# Fitting a nanobody to an Mrr domain protein

## The starting design and how it sits

The starting design is a 120-residue nanobody (VHH) modelled against a type IV restriction endonuclease Mrr domain-containing protein from Catenulispora.

Target sequence: MSDALMWSPNNGSGSEATVVEVFSKWLAEQGWELTRLPAHGDYPDIDARHPDGRRLVVEAKGFTRDSSTDLDAGYGQLLRRMKGEPATTYALVVAGTVVRFAQRVPSEVRSALGISLYTVDFTGKVALVDGSPL

Starting nanobody: DVQLVESGGGLVQPGGSLRLSCAASGDVSSIRLMGWYRQAPGKQRELVATIQIFGTTKYADSVKGRFTISRDNAKNTVYLQMNSLRPEDTAVYYCNAIAVTESGFLSEYWGQGTLVTVSS

Folding the sequences together gives this model.
């Protein structure tokens, strides 16, 4: 971390806020309408609806000093929001620099849980790691 | 905490059937996924089947069409109906649950295992 790349929140290095911003723009470009969420309360990082009736609920995680714990919490947050609603899918969106912590939950388990995994890299590119494409 | 108790294992001839049961107790409202894994001697444990809290099921390719996972919510019990059993299905079968704690973290729970032997 320290000798090859300098971590910085200002260079798009994968802060949670940056992950949310990039993924939100990517969703909007594909016709998703983002629900305005209150700044305070127990809300997902992104709640999006598509004109075709689909809903997407997203937890985003960026790079932090305790990324392993943060990624585990992201799964818990998503699972607590699952209420059996029709046409609703769930995604965990992470900075590419921390994706390996999300992958501590194996892909077959993530699939069984109904959670898609995406990355956002420092160039702003969004990639599906596994799960259902939008 | 969640406790899982398996039952239903035993010796069966090839082509036979068995039904495994996994009873969950404790903080069962926290459970989001239940499933079965199996481990044959000298092999890695493998996922066999899962069922989500809202009913969605998934199966390993090796058991599709032969095994069926189901759940009785009133009894907090998950079943694995195993039909057309083959010698390669011989393994210890483990029940597994994934739950979300009050703190919002994933917890994984395992049963003690029940032996299934498919042999003439």
């Amino acid at each position: 971390m320290s000798d090859a790349l300098m971590w910085s929140p200002n260079n798009g290095s994968g802060s949670e806020a940056t992950v949310v911003e990039v993924f939100s723009k990517w969703l909007a470009e594909q016709g998703w309408e983002l629900t305005r969420l209150p700044a305070h309360g127990d809300y997902p990082d992104i709640d999006a609806r598509h004109p075709d009736g689909r809903r997407l609920v997203v937890e985003a995680k960026g790079f932090t000093r305790d990324s392993s714990t943060d990624l585990d919490a992201g799964y818990g947050q998503l699972l607590r929001r699952m209420k059996g609603e029709p046409a609703t899918t769930y995604a965990l969106v992470v900075a590419g620099t921390v994706v390996r912590f999300a992958q501590r939950v194996p892909s077959e388990v993530r699939s069984a849980l109904g959670i898609s995994l995406y990355t956002v890299d420092f160039t702003g590119k969004v990639a599906l790691v596994d799960g259902s494409p939008l | 905490d969640v406790q899982l108790v398996e039952s239903g294992g035993g010796l069966v001839q090839p082509g036979g059937s068995l039904r495994l049961s996994c009873a969950a107790s404790g903080d069962v409202s926290s459970i989001r996924l239940m499933g079965w894994y199996r481990q044959a001697p000298g092999k890695q444990r493998e996922l066999v089947a899962t069922i989500q809290i809202f009913g969605t099921t998934k199966y390993a390719d090796s058991v599709k069409g032969r095994f069926t996972i189901s759940r009785d919510n009133a009894k907090n019990t998950v079943y694995l109906q195993m039909n057309s059993l083959r010698p390669e299905d011989t393994a210890v079968y483990y029940c597994n649950a994934i739950a979300v704690t009050e703190s919002g973290f994933l917890s994984e729970y395992w049963g003690q295992g029940t032996l299934v032997t498919v042999s003439s």

Numbering runs sequentially along each chain and follows no antibody scheme. All structures and binding outcomes here are computed predictions, not measurements.

The binder's CDR3 loop lays Val100, Phe105 and Leu106 along a helical stretch of the target, from Thr69 to Arg80. In CDR1, Arg32 also touches target Leu79. A second helical patch, around target Ala112 and Leu113, meets binder Leu33, Leu47, Thr50, Gln52 and Lys58. Phe54 in CDR2 rests on the target's Met82 to Gly84 loop.

Each variant is made from, and compared with, the best design so far, called the parent.

## The helical patches and the neighboring loop

Is the variant with V100I and L106F likely to gain or lose affinity?

Result: It is likely to gain affinity, and becomes the parent. Phe106 keeps leucine's contacts with target Tyr75 and Leu79 and adds Asp72 and Val105. Ile100 stays against target Leu79 and Arg80 but leaves Gly76. The broader ring at 106 may cover the helix better, though neither swap is tested alone.

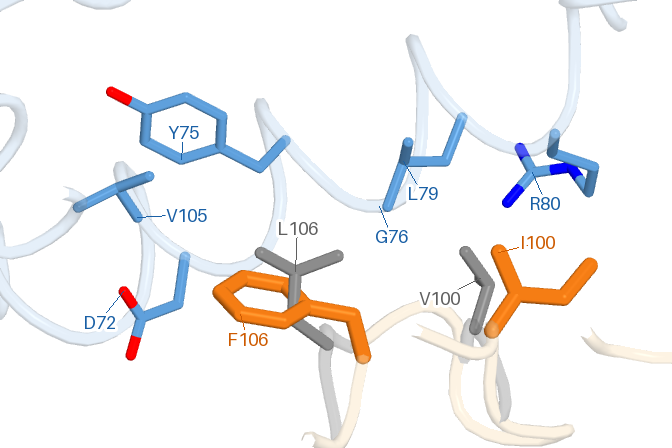
L106F and V100I near target Asp72, Tyr75, Leu79 and Arg80, with old side chains gray, new ones orange and target residues blue. The close-ups each come from a single predicted structure, whose polar contacts are dashed; the text goes by what most predictions agree on, which may be fewer bonds.

How does predicted affinity change with R32F and Q52E?

Result: Predicted affinity falls sharply, and the variant cannot be placed reliably. In the parent, binder Arg32 hydrogen-bonds to the backbone of target Leu79, and binder Gln52 to that of target Ala112 and Leu113. Neither phenylalanine nor charged glutamate has a side-chain donor, which may explain the loss.

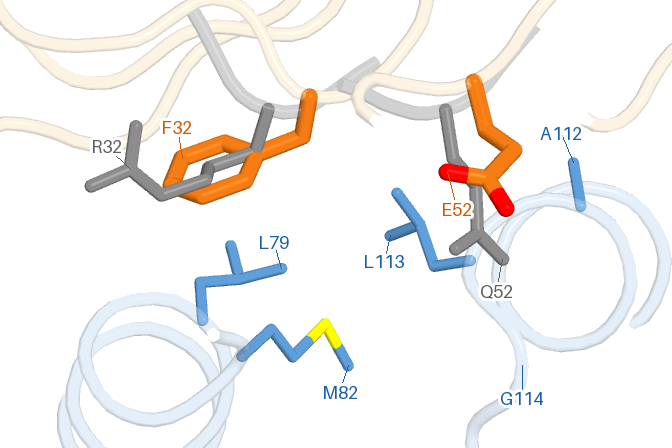
R32F and Q52E beside target Leu79, Met82, Ala112 and Leu113.

In which direction do Q52V, K58L and F105W shift affinity?

Result: Downward; affinity likely drops steeply, with no dependable binding position. Valine cannot make the hydrogen bonds of binder Gln52, leucine replaces a lysine touching target Ser111, and tryptophan enlarges the ring lying on target Thr69, Asp72 and Ala73. Any of these could be responsible.

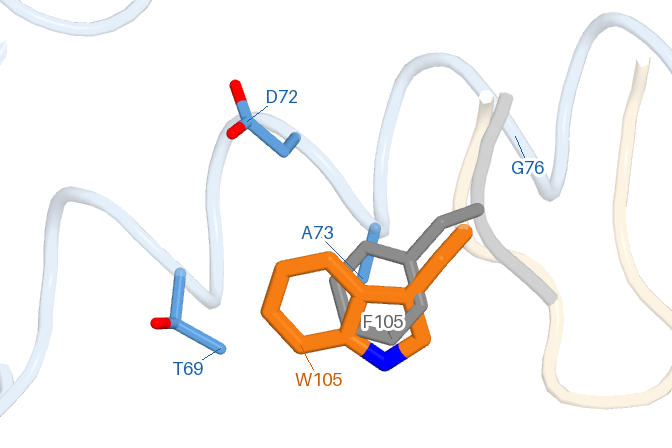
F105W beside target Thr69, Asp72 and Ala73.

Is F54Y with G104A a neutral change for binding?

Result: No, it is predicted to be very detrimental, leaving the docking uncertain. Binder Phe54, which lies on target Met82, Lys83 and Gly84, acquires a hydroxyl. Binder Gly104, which grazes target Ala73, Gly76 and Gln77, acquires a methyl. Either addition might crowd the interface.

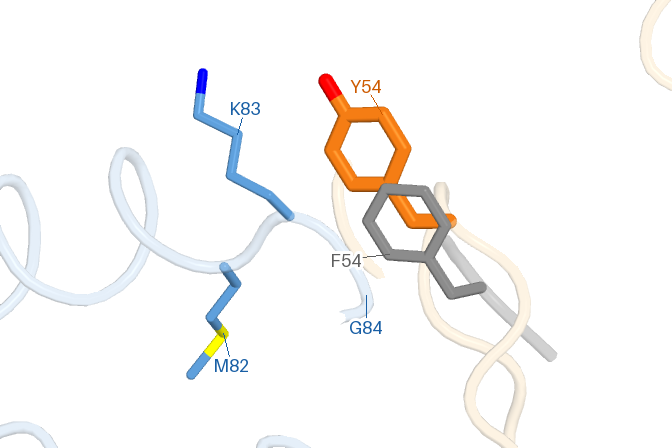
F54Y beside target Met82, Lys83 and Gly84.

Is the I98V variant likely to gain or lose affinity?

Result: It is likely to lose a great deal, and no trustworthy complex emerges. Binder Ile98 only brushes target Leu79 and Val109, so its contacts do not explain the size of the loss. It may support the shape of CDR3.

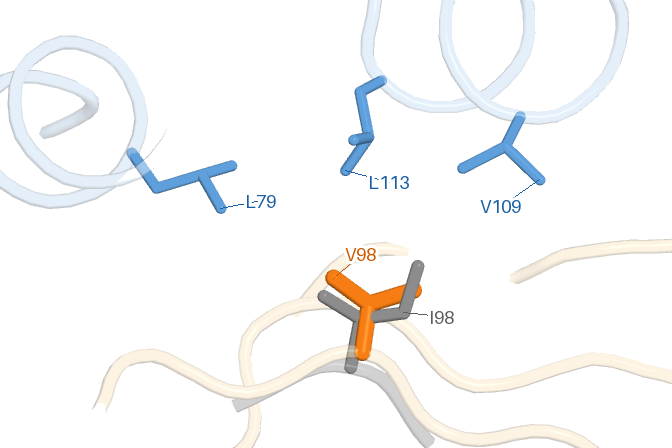
I98V beside target Leu79, Val109 and Leu113.

## CDR2 and the CDR3 face toward target Tyr75

What happens to predicted affinity with Q52N, I100V and F106Y?

Result: Predicted affinity rises sharply, and all three swaps pass into the new parent. The shorter Asn52 keeps the backbone hydrogen bond to target Ala112 but releases Leu113. Val100 still meets target Leu79 and Arg80, while Tyr106 holds target Asp72, Tyr75 and Leu79 but loses Val105.

Elsewhere, binder Arg32 gains a hydrogen bond to the backbone of target Met82, despite nearing the similarly charged Lys83, and binder Ile53 also reaches Met82. Binder Phe54 and Lys58 leave target Lys83 and Ser111, respectively. The gain may reflect this resettling, and no single swap can be credited.

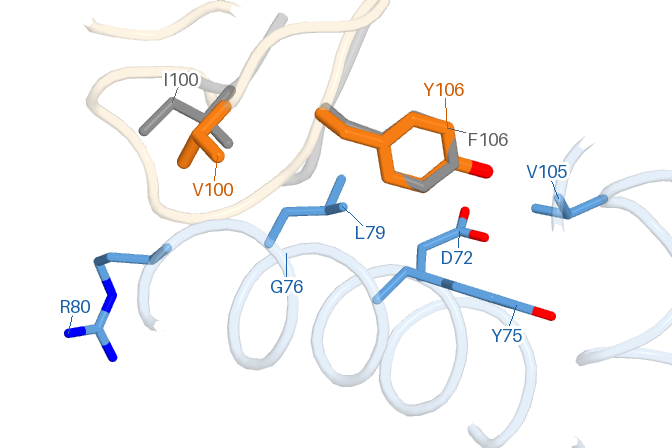
F106Y and I100V beside target Asp72, Tyr75, Leu79 and Arg80.

Which way do F54M, F105L and Y106R move affinity?

Result: Downward; affinity likely drops a long way, and the binder's placement becomes unclear. The swaps strip aromatic rings from target Met82, Gly84 and Tyr90 and from the helix between Thr69 and Leu79. Lost flat packing surface, or a new charge beside target Leu79, could be the cause.

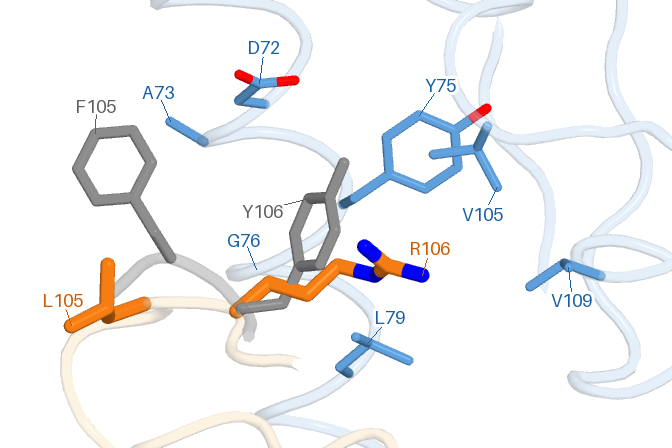
Y106R and F105L overlaid on the parent's pose, near target Asp72, Ala73, Tyr75 and Leu79.

Is Y106H neutral as far as binding goes?

Result: No, it is expected to be strongly detrimental, with no reliable fit. Binder Tyr106 lies against target Asp72, Tyr75 and Leu79. Histidine is smaller and more polar, and probably suits this largely hydrophobic spot poorly.

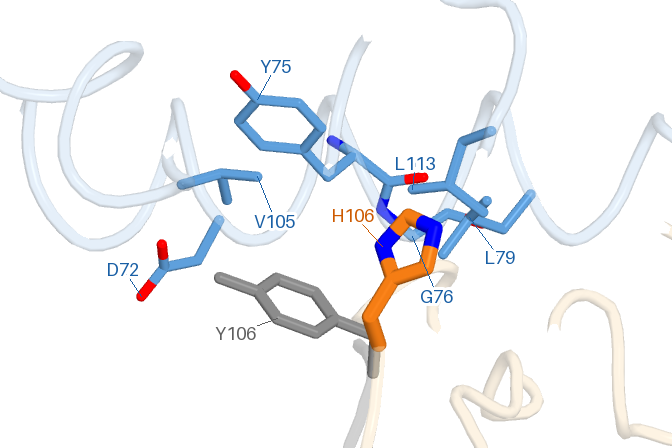
Y106H overlaid on the parent's pose, near target Asp72, Tyr75 and Leu79.

## CDR1 and its neighbors around target Leu79 and Ala112

Is L33Y likely to strengthen or weaken binding?

Result: It is likely to weaken binding greatly, leaving no convincing complex. Binder Leu33 makes nonpolar contact with target Ala112 and Leu113, where a longer, rigid ring with a polar tip may not fit.

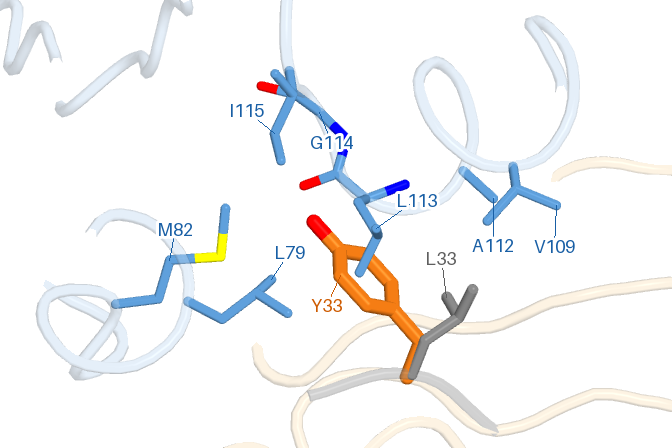
L33Y overlaid on the parent's pose, near target Leu79, Met82, Ala112 and Leu113.

How does predicted affinity respond to R32A with Y106H?

Result: Predicted affinity falls steeply, and the docking is unresolved. Alanine cannot reproduce the hydrogen bonds from binder Arg32 to the backbone of target Leu79 and Met82. However, Y106H alone already brings a large predicted loss, so the cost of R32A is unknown.

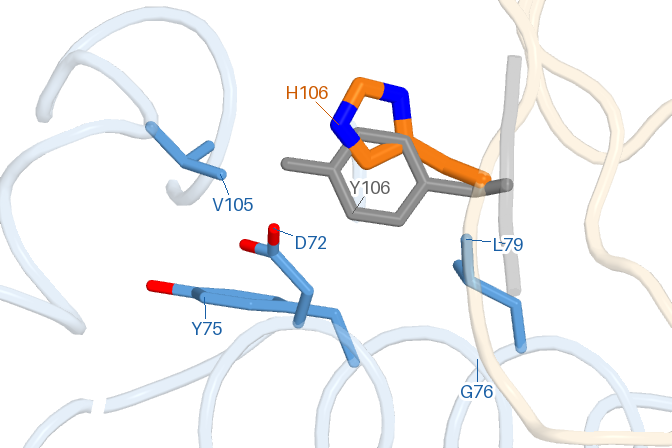
Y106H overlaid on the parent's pose, beside target Asp72, Tyr75, Leu79 and Val105.

In which direction do R32F and F105L shift affinity?

Result: Downward; affinity likely drops heavily, with no settled placement. The variant gives up the same arginine hydrogen bonds, along with the ring covering target Thr69, Asp72 and Ala73. The two effects cannot be separated.

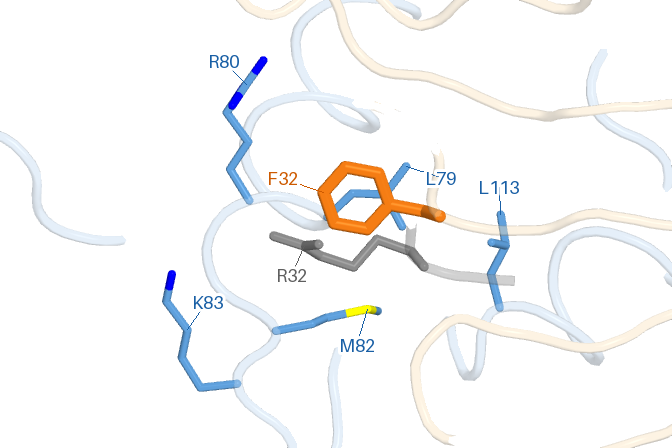
R32F beside target Leu79, Met82 and Lys83.

Is L33R with K58V a neutral change?

Result: No, it is predicted to be very harmful, and the variant docks unreliably. Binder Leu33 and Lys58 both touch target Ala112 in the parent. Arginine brings charge to the nonpolar surface of target Ala112 and Leu113, a plausible penalty, though the shorter Val58 may contribute.

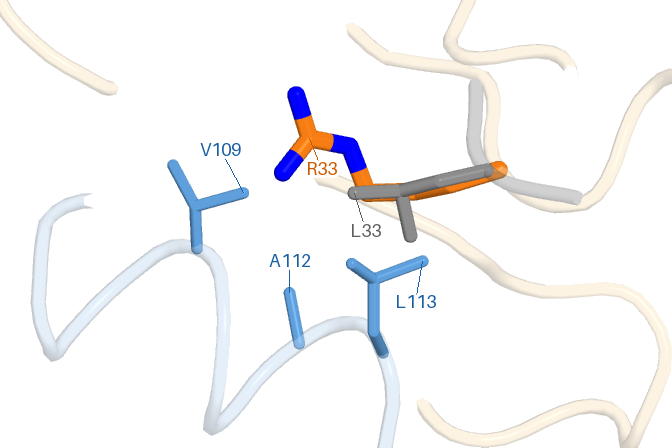
L33R overlaid on the parent's pose, near target Val109, Ala112 and Leu113.

Is the variant with N52Y and Y106L likely to gain or lose affinity?

Result: It is likely to lose much of it, and its position is uncertain. A bulky ring replaces the small amide bonded to target Ala112, while leucine offers less surface to target Tyr75 and Leu79. The starting design docks with Leu106, which casts suspicion on Tyr52 without isolating it.

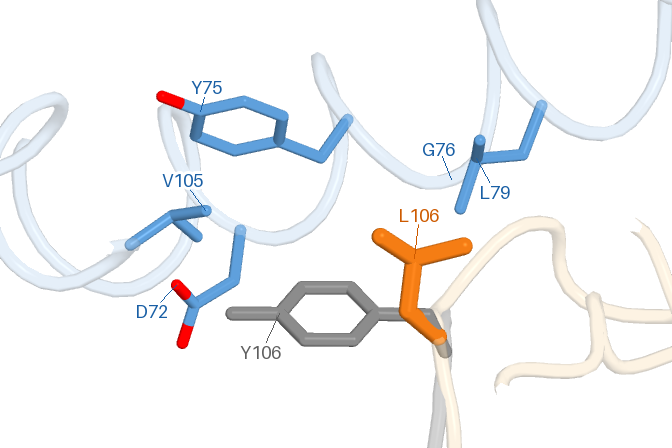
Y106L overlaid on the parent's pose, near target Asp72, Tyr75 and Leu79.

## Target Arg80 and the loop beyond it

What change in predicted affinity follows from G104F?

Result: Predicted affinity falls sharply, although the variant still docks. Where glycine skims target Ala73, Gly76 and Gln77, Phe104 leans on target Arg80, and binder Lys58 gains a hydrogen bond to target Ser111. These contacts do not explain the loss. Glycine may allow a loop shape or close approach that side chains hinder.

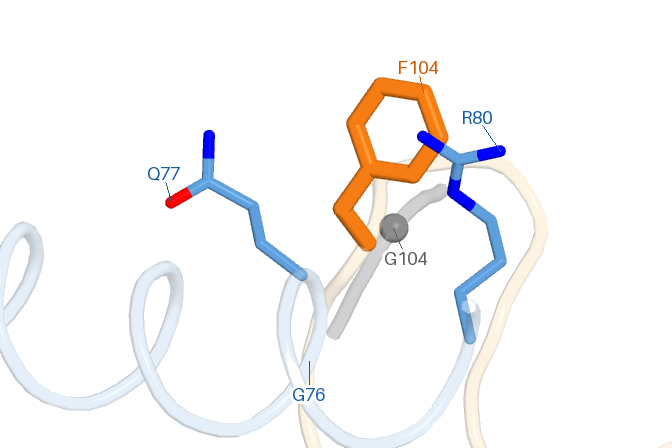
G104F beside target Gly76, Gln77 and Arg80.

Which way does V100Y move affinity?

Result: Upward; affinity likely rises, and this variant becomes the parent. Tyr100 keeps valine's contacts with target Leu79 and Arg80 and adds Gly76, whose lack of a side chain probably leaves room for a ring. Binder Tyr106 now reaches target Val105, and binder Arg32 settles against target Met82 as binder Phe54 leaves it.

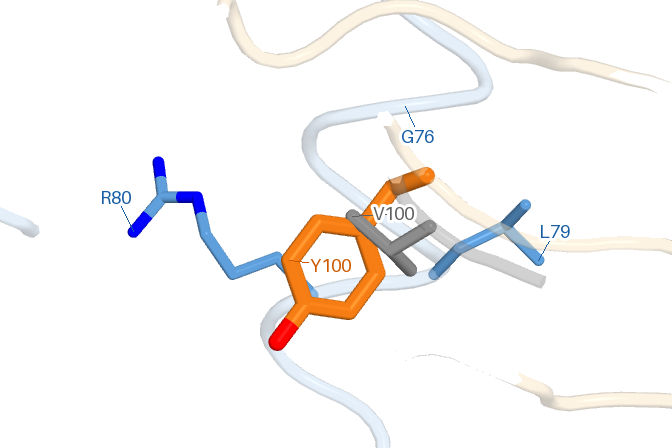
V100Y beside target Gly76, Leu79 and Arg80.

Is F54N neutral for binding?

Result: No, it is predicted to be highly detrimental, with no dependable docking. Binder Phe54 rests on target Gly84 and Tyr90, and a small polar amide probably cannot replace that broad nonpolar contact.

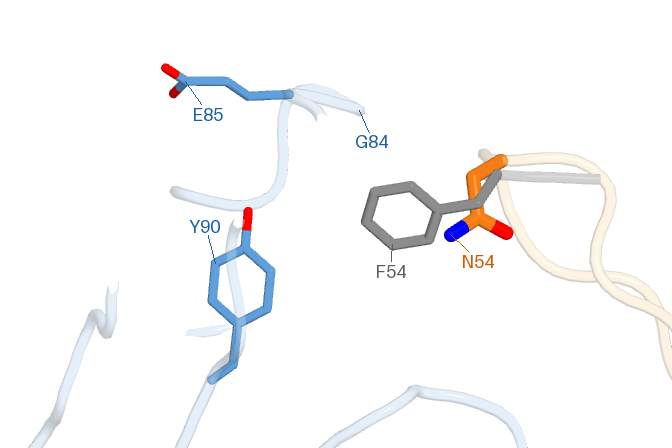
F54N overlaid on the parent's pose, near target Gly84, Glu85 and Tyr90.

## What this target wants from a binder

The best design carries Q52N, V100Y and L106Y relative to the start and is predicted to bind far better. Its confidently modelled interface includes a backbone-to-backbone hydrogen bond between binder Tyr106 and target Asp72.

Final nanobody: DVQLVESGGGLVQPGGSLRLSCAASGDVSSIRLMGWYRQAPGKQRELVATINIFGTTKYADSVKGRFTISRDNAKNTVYLQMNSLRPEDTAVYYCNAIAYTESGFYSEYWGQGTLVTVSS

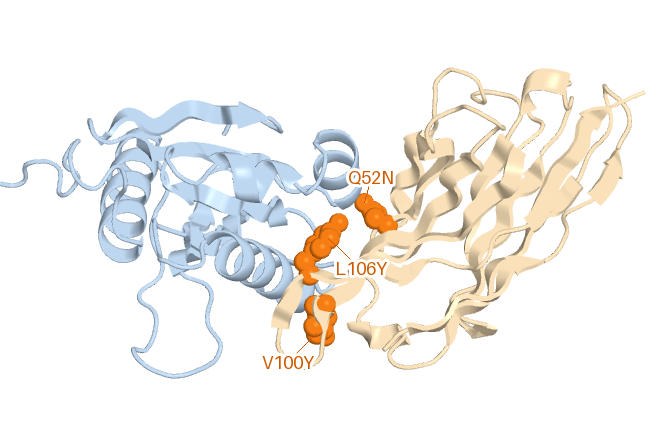
The whole final complex, with the target pale blue, the binder pale orange and the side chains from Q52N, V100Y and L106Y as orange spheres.

The predictions favor an aromatic CDR3 face along the target's Thr69 to Arg80 helix, made of Tyr100, Phe105 and Tyr106. They also favor binder Phe54 near target Gly84 and Tyr90, and a compact hydrophobic Leu33 against target Ala112 and Leu113. Hydrogen-bond donors at binder positions 32 and 52, here arginine and asparagine, appear to suit the target's exposed backbone. The evidence for positions 32, 52 and 105 comes only from combined swaps, and V100Y is the only gain isolated to one swap.

On the binder, the predictions argue against smaller polar side chains at 54 and 106, bulk at 33 and 104, and probably charge at 33. They also favor keeping Ile98 and Gly104, where swaps bring large predicted losses even though both residues hardly meet the target.